# Nanobody mutations at a helical surface of ribonuclease VapC

An arginine at the end of a helix stood out in this site on ribonuclease VapC from Bacillota, as all three CDR loops of the starting nanobody converged on it. Nearby lay a hydrophobic patch, bordered by a lysine and a short polar loop. All structures and outcomes here came from computational prediction, and none was confirmed by experiment.

Target sequence: MVMLDTNILVYAIRHPGDAINDVLAEHVANDICISSITYGELEYGVCKSSNPEQNRQALRQMLSGIPILDFDWRAAEHFGDIFADLERRDQRIGERDMLIAAHARSLGYTLVTNNTREFSRVDGLIVVDWLKRE

Starting nanobody (120 residues): QVQLQESGGGLVQAGGSLRLSCAASGSTDRITGIDWDRQAPGKQRELVATIYNFGGIYYADSVKGRFTISRDNAKNTVYLQMNSLKPEDTAVYYCNAKVDDDDEFFADYWGQGTQVTVSS

Residues are numbered sequentially along each chain, without an antibody numbering scheme. The arginine, target R14, formed a salt bridge with binder D100 and backbone hydrogen bonds with binder D29 and N53. Each trial introduced a mutation into the working design, the best sequence found up to that point, beginning with the starting nanobody.

## 1. F54K

Binder F54, in CDR2, rested against target A58, Q61 and M62. Its replacement with lysine was predicted to destabilize the complex severely, and the mutation was discarded. The variant could not be placed reliably on the target. Lysine probably suited this largely nonpolar surface poorly, since it exchanged a broad ring for a flexible chain with a charged tip.

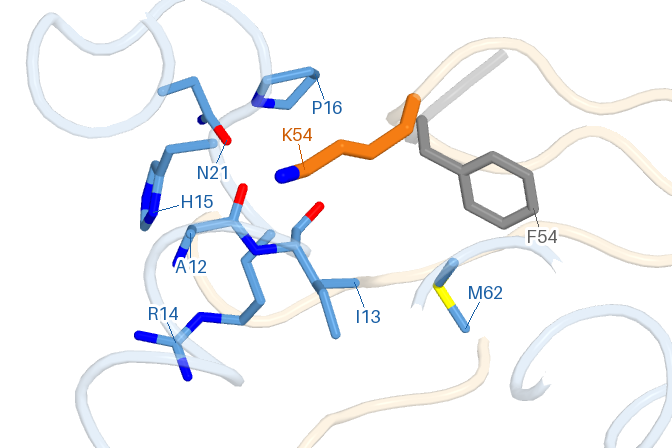
F54K superimposed on the earlier pose near target I13, R14 and M62, with the old side chain in gray, the new one in orange and target residues in blue. The close-ups each come from a single predicted structure, whose polar contacts are dashed; the discussion ignores those that don't recur across predictions.

## 2. I31D

I31D introduced a carboxylate into CDR1, where the isoleucine only grazed target R14. The mutation was predicted to be neutral and was not retained. Aspartate also stayed at the margin of R14 and formed no salt bridge. Elsewhere, binder F54 gained target I13, binder T32 lost R14, and binder F54 and Y58 lost target Q61. Position 31 appeared too peripheral for the added charge to help.

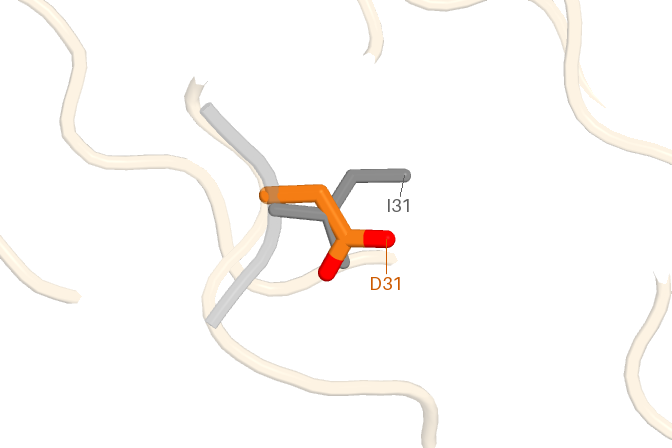
Close-up of I31D, with no target residue near enough to be drawn.

## 3. E104D

In CDR3, binder E104 lay against target K48 and formed a salt bridge with it. Shortening it to aspartate left the ranking essentially unchanged, so glutamate stayed. D104 kept the salt bridge but no longer packed against the lysine, and binder F54 lost target Q61. The extra reach of glutamate seemed to contribute little.

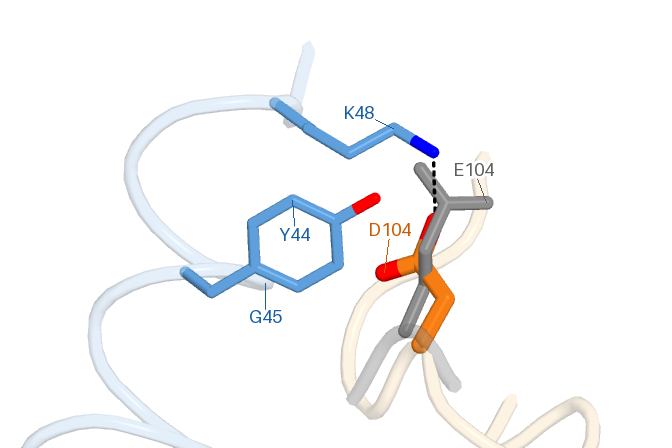
E104D beside target Y44, G45 and K48.

## 4. Y52F

Y52F removed the hydroxyl from a CDR2 tyrosine that hydrogen-bonded to target N55 and contacted A58. The variant was expected to be a much weaker binder and was rejected. Its position on the target was uncertain. Because phenylalanine preserves the ring, the result suggested that the hydroxyl and its bond to N55 were important.

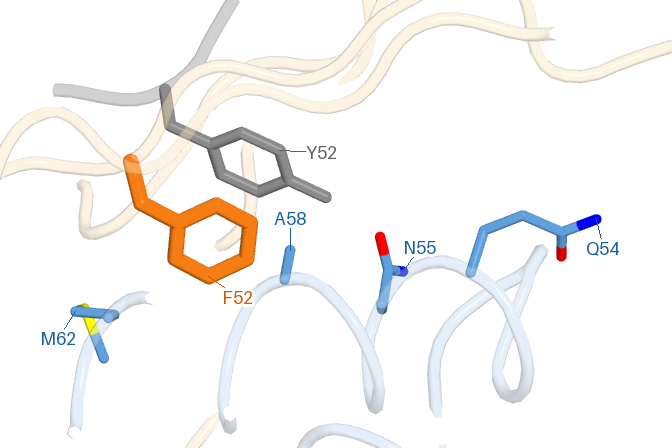
Y52F with target Q54, N55, A58 and M62.

## 5. F106Y

Binder F106, in CDR3, sat against target G45, V46 and N55. Adding a hydroxyl to its ring was predicted to be strongly deleterious, and phenylalanine was kept. No dependable binding geometry emerged. The space beside G45 and V46 may have been too tight for a longer side chain, or may have buried the hydroxyl without a hydrogen-bonding partner.

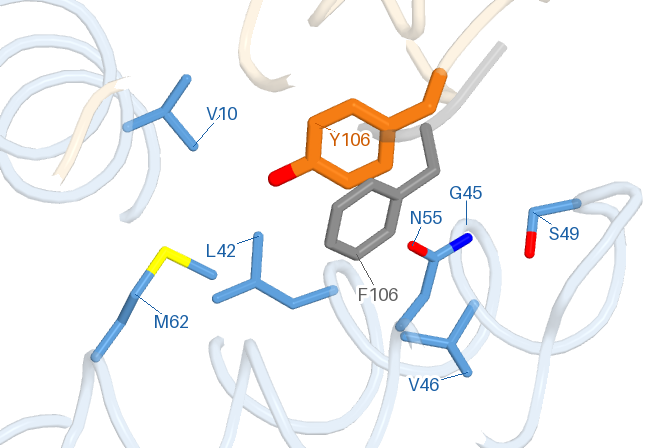
F106Y overlaid on the earlier pose, among target G45, V46 and N55.

## 6. K98R

K98R kept the positive charge of a CDR3 residue that packed against target N55. The variant ranked far lower than the working design and was dropped. Without a trustworthy model of the complex, the cause could only be inferred. Charge alone was evidently insufficient, and the wide, flat guanidinium group may not have fitted where the slender lysine did.

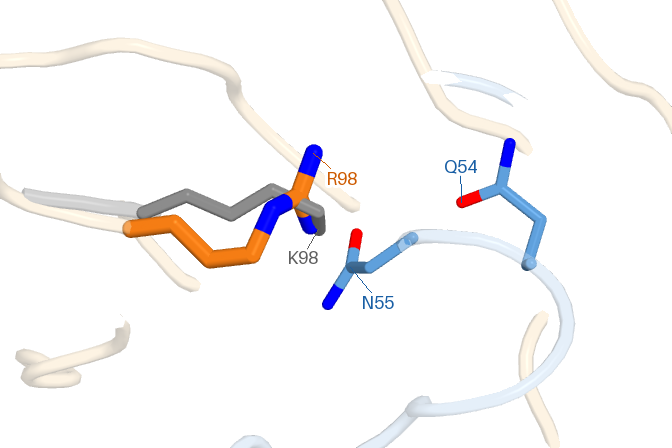
K98R overlaid on the earlier pose, next to target Q54 and N55.

## 7. R30G

Binder R30, in CDR1, placed its positive charge close to that of target R14. Removing the side chain with R30G was predicted to destabilize the complex, and arginine remained. The variant had no well-defined placement. The original contact did not explain this result, since relieving repulsion should have helped. Glycine may have loosened the loop that held neighboring D29 against R14.

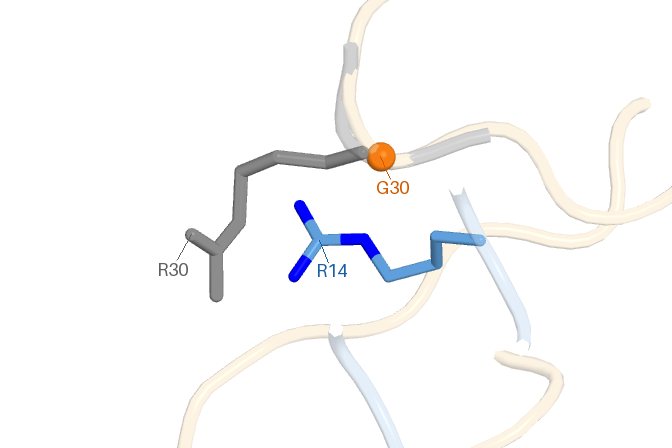
R30G alongside target R14.

## 8. E104R

E104R reversed the charge of the binder glutamate that packed against target K48 and formed a salt bridge with it. The mutation was predicted to be strongly beneficial, and the variant became the working design.

R104 lay across target Y44, G45 and K48, despite the like charge of the lysine. Binder D108 gained target S49, while binder F106 lost G45 and binder F54 and Y58 lost Q61. The long arginine side chain probably covered this helix better than either acidic residue, enough to outweigh the lost salt bridge.

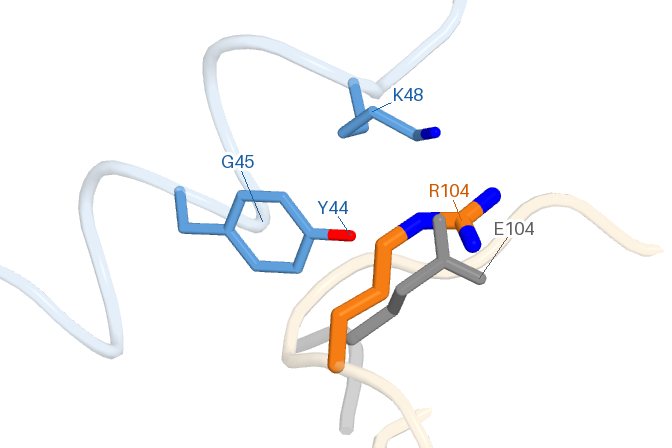
E104R with target Y44, G45 and K48.

## 9. D35E

Binder D35, at the end of CDR1, hydrogen-bonded to N51 in the target's polar loop. Lengthening it to glutamate was predicted to neither stabilize nor destabilize the complex appreciably, and the mutation was not carried forward. E35 bonded to both S50 and N51, and binder K98 also gained a hydrogen bond to S50. These additions may have done little more than replace bonds to water.

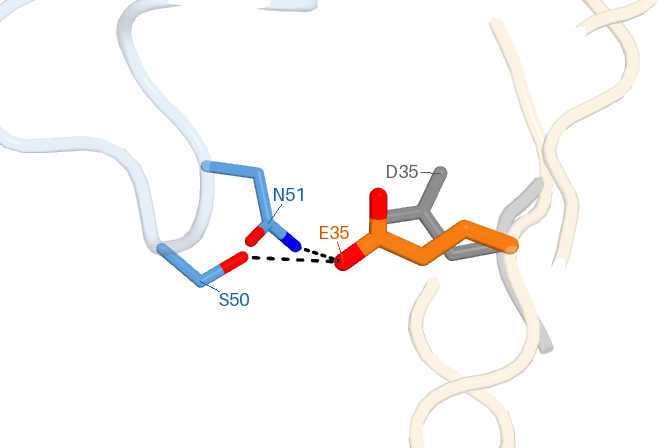
D35E next to target S50 and N51.

## 10. F106L

F106L put a smaller, aliphatic side chain in place of the binder ring, which now contacted target V46 and N55. This variant was expected to be a stronger binder and was adopted, adding L106 to R104 in the working design.

Leucine kept both contacts and also reached target G45, although binder T32 lost R14 and binder F105 lost I13. Together with the tyrosine result, this suggested a confined space that favored a compact hydrophobic group.

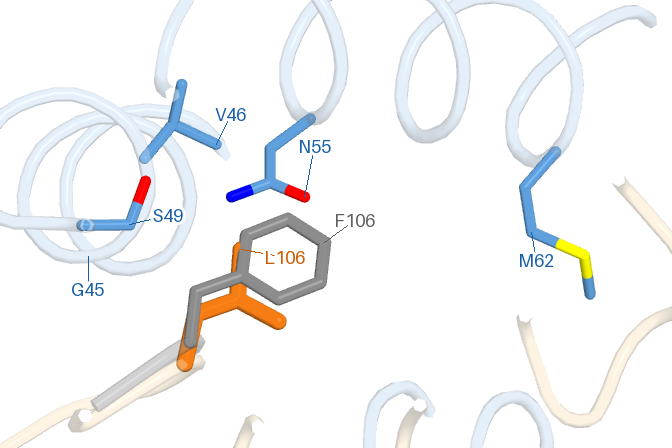
F106L among target G45, V46, S49, N55 and M62.

## 11. F54K

F54K was tested again in the working design containing R104 and L106, where the binder ring contacted target I13, A58 and M62. The variant ranked far lower and was set aside. As before, its docking was unresolved. The agreement between backgrounds supported the inference that this hydrophobic patch accommodated a ring much better than a charged chain.

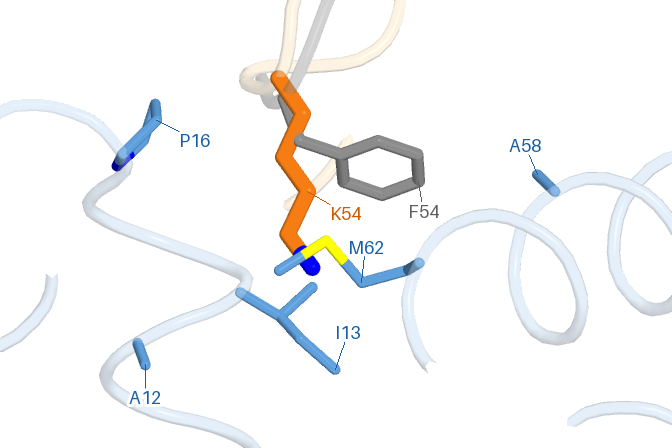
F54K superimposed on the earlier pose, near target I13, A58 and M62.

## 12. Y52D

Binder Y52 now hydrogen-bonded to target N55 and the backbone of Q54, while resting on A58. Substituting aspartate was predicted to be highly deleterious, so tyrosine was retained. The variant adopted no reliable pose. Aspartate can accept hydrogen bonds, but it is much shorter and cannot normally donate one. With Y52F, this suggested a need for a hydroxyl held at the reach of an aromatic ring.

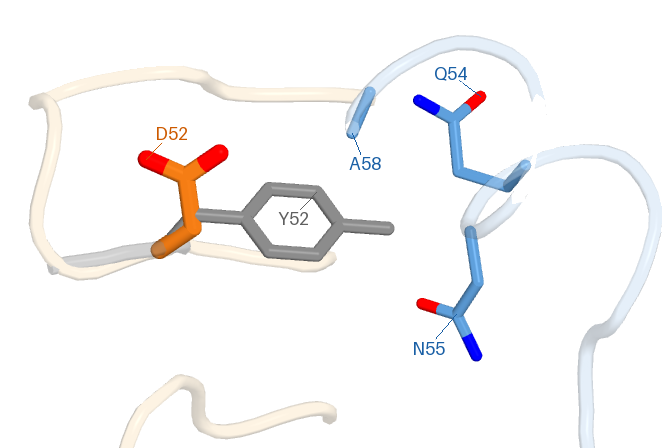
Y52D overlaid on the earlier pose, with target Q54, N55 and A58.

## 13. F105S

The CDR3 residue F105 packed against target V10 and L42. Changing it to serine was predicted to destabilize the complex greatly, and the mutation was rejected. The new contacts could not be established. A small polar side chain would probably have left these hydrophobic target residues uncovered.

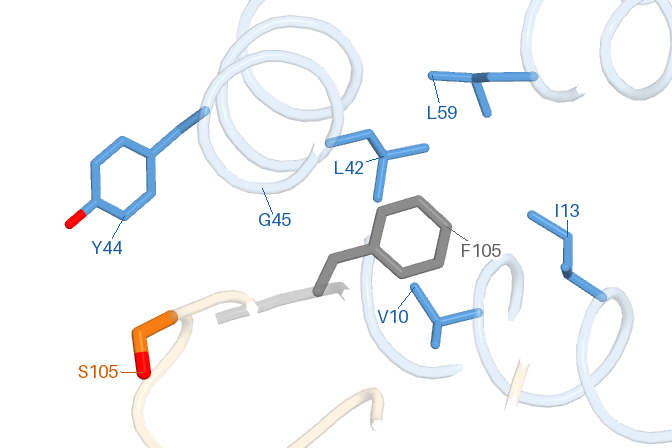
F105S superimposed on the earlier pose, near target V10, I13, L42 and L59.

## 14. Y58G

Y58G deleted the side chain of a CDR2 tyrosine that leaned on target Q54. A much weaker binder was expected from this mutation, which was not kept. The modelled arrangement was too uncertain to interpret. Packing against Q54 may have mattered, but glycine could also have made the binder's strand more flexible, and the trial did not separate these effects.

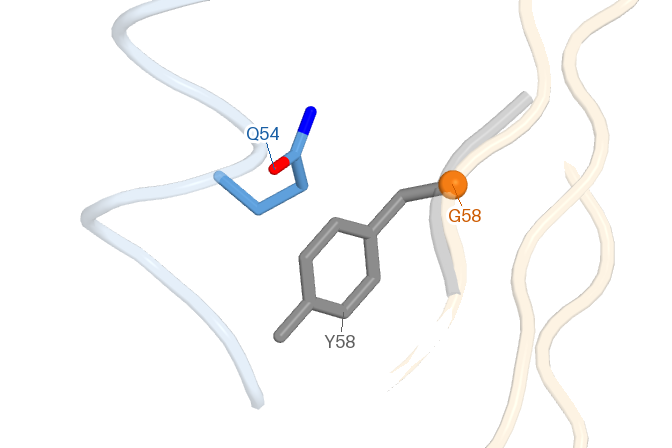
Y58G overlaid on the earlier pose, beside target Q54.

## 15. R104W

Binder R104 extended over target Y44, G45 and K48, with its charge near that of the lysine. With tryptophan in its place, the design ranked far lower, and arginine stayed. No credible complex was obtained. Bulk alone therefore seemed not to account for the predicted benefit of arginine. A rigid indole may have been unable to follow a surface that accepted charged side chains and favored a long, flexible one.

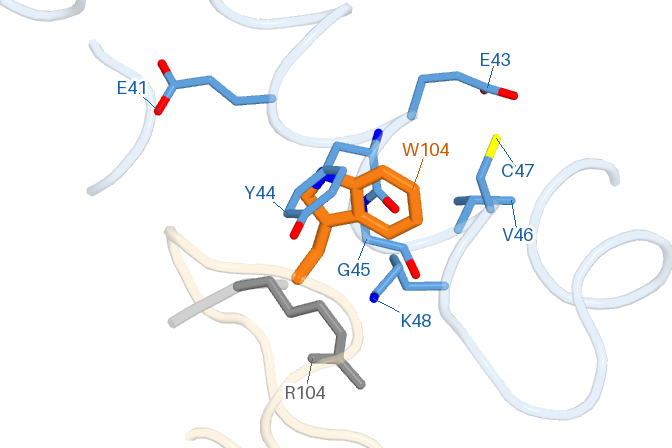
R104W superimposed on the earlier pose, along target Y44, G45 and K48.

## 16. F105V

F105V kept a hydrophobic side chain at the binder position facing target V10 and L42, but reduced its size. The mutation was predicted to be strongly deleterious and was discarded. Its binding mode remained undetermined. Taken with the serine result, this implied that hydrophobicity was not enough and that the patch required the reach or area of the phenyl ring.

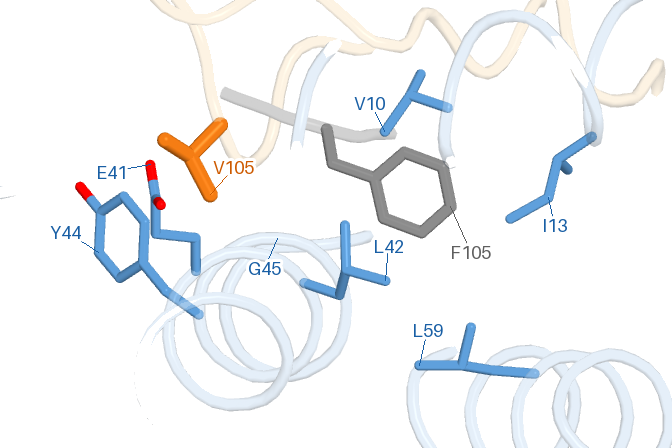
F105V overlaid on the earlier pose, near target V10, I13, L42 and L59.

## 17. K98A

K98A reduced the binder lysine lying against target N55 to a methyl group. It was predicted to destabilize the complex substantially, so lysine was kept. The variant could not be positioned with confidence. Since arginine had also fared poorly, the position seemed to need the particular length and shape of lysine. The contact with N55 did not fully explain such sensitivity, and a role in supporting CDR3 was possible.

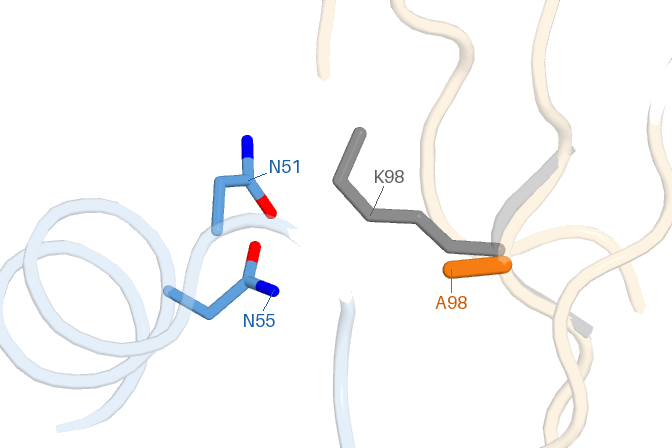
K98A superimposed on the earlier pose, with target N51 and N55.

## 18. D108Y

Binder D108, late in CDR3, packed against target S50 and hydrogen-bonded to both its backbone and side chain. The tyrosine variant ranked far lower and was not adopted. Its orientation on the target was unclear. A compact carboxylate is well suited to accepting bonds from a serine and its backbone amide, and the bulky ring probably lost that arrangement or crowded the loop.

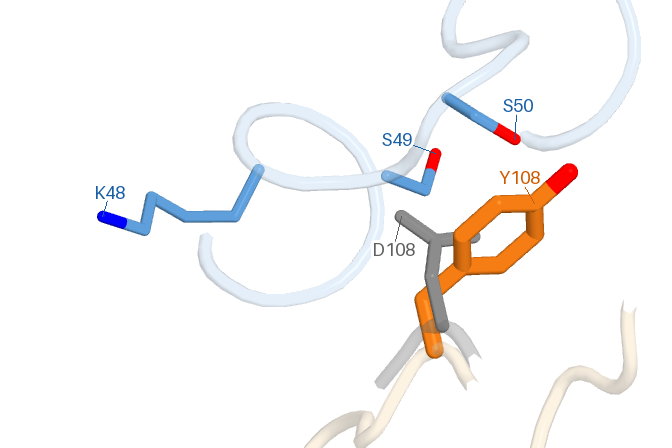
D108Y overlaid on the earlier pose, beside target K48, S49 and S50.

## Final design

The best design carried E104R and F106L, both in CDR3. It ranked far higher than the starting nanobody, and its interface was predicted with moderate confidence.

Final sequence: QVQLQESGGGLVQAGGSLRLSCAASGSTDRITGIDWDRQAPGKQRELVATIYNFGGIYYADSVKGRFTISRDNAKNTVYLQMNSLKPEDTAVYYCNAKVDDDDRFLADYWGQGTQVTVSS

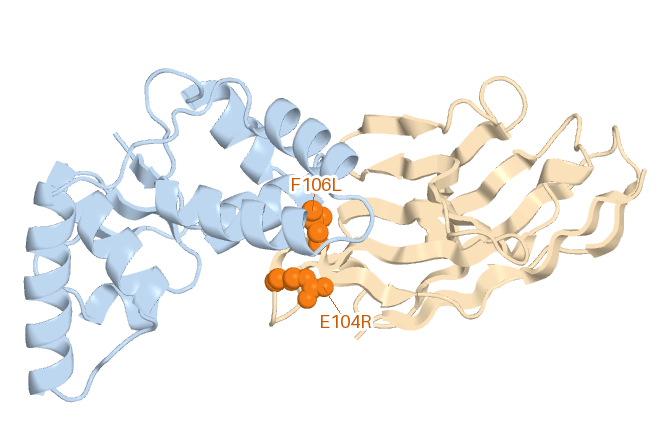
The whole final complex, with the target in pale blue, the binder in pale orange and the side chains changed by E104R and F106L as orange spheres.

## What the predictions favor at this site

On the hydrophobic surface, the predictions favored side chains matched to the available space: phenylalanine at binder position 105 against target V10 and L42, phenylalanine at 54 against I13, A58 and M62, and the smaller leucine at 106 against G45, V46 and N55. At 104, a long, flexible arginine across target Y44, G45 and K48 was preferred to a salt bridge with K48.

The polar part of the site favored binder Y52 with its hydroxyl, K98 against target N55, Y58 against Q54 and the short carboxylate of D108 at S50. Binder D29, N53 and D100 still engaged target R14 in the final design, although none was mutated to test its importance. Positions 31 and 35 tolerated the acidic substitutions tried, without predicted gain.

The predictions argued against lysine at 54, small residues at 105, bulky aromatics at 104 or 108, and glycine at 30 or 58. They also disfavored the seemingly conservative Y52F, K98R and F106Y, which suggested that this target was selective for side-chain shape and hydroxyl placement as well as general chemical class.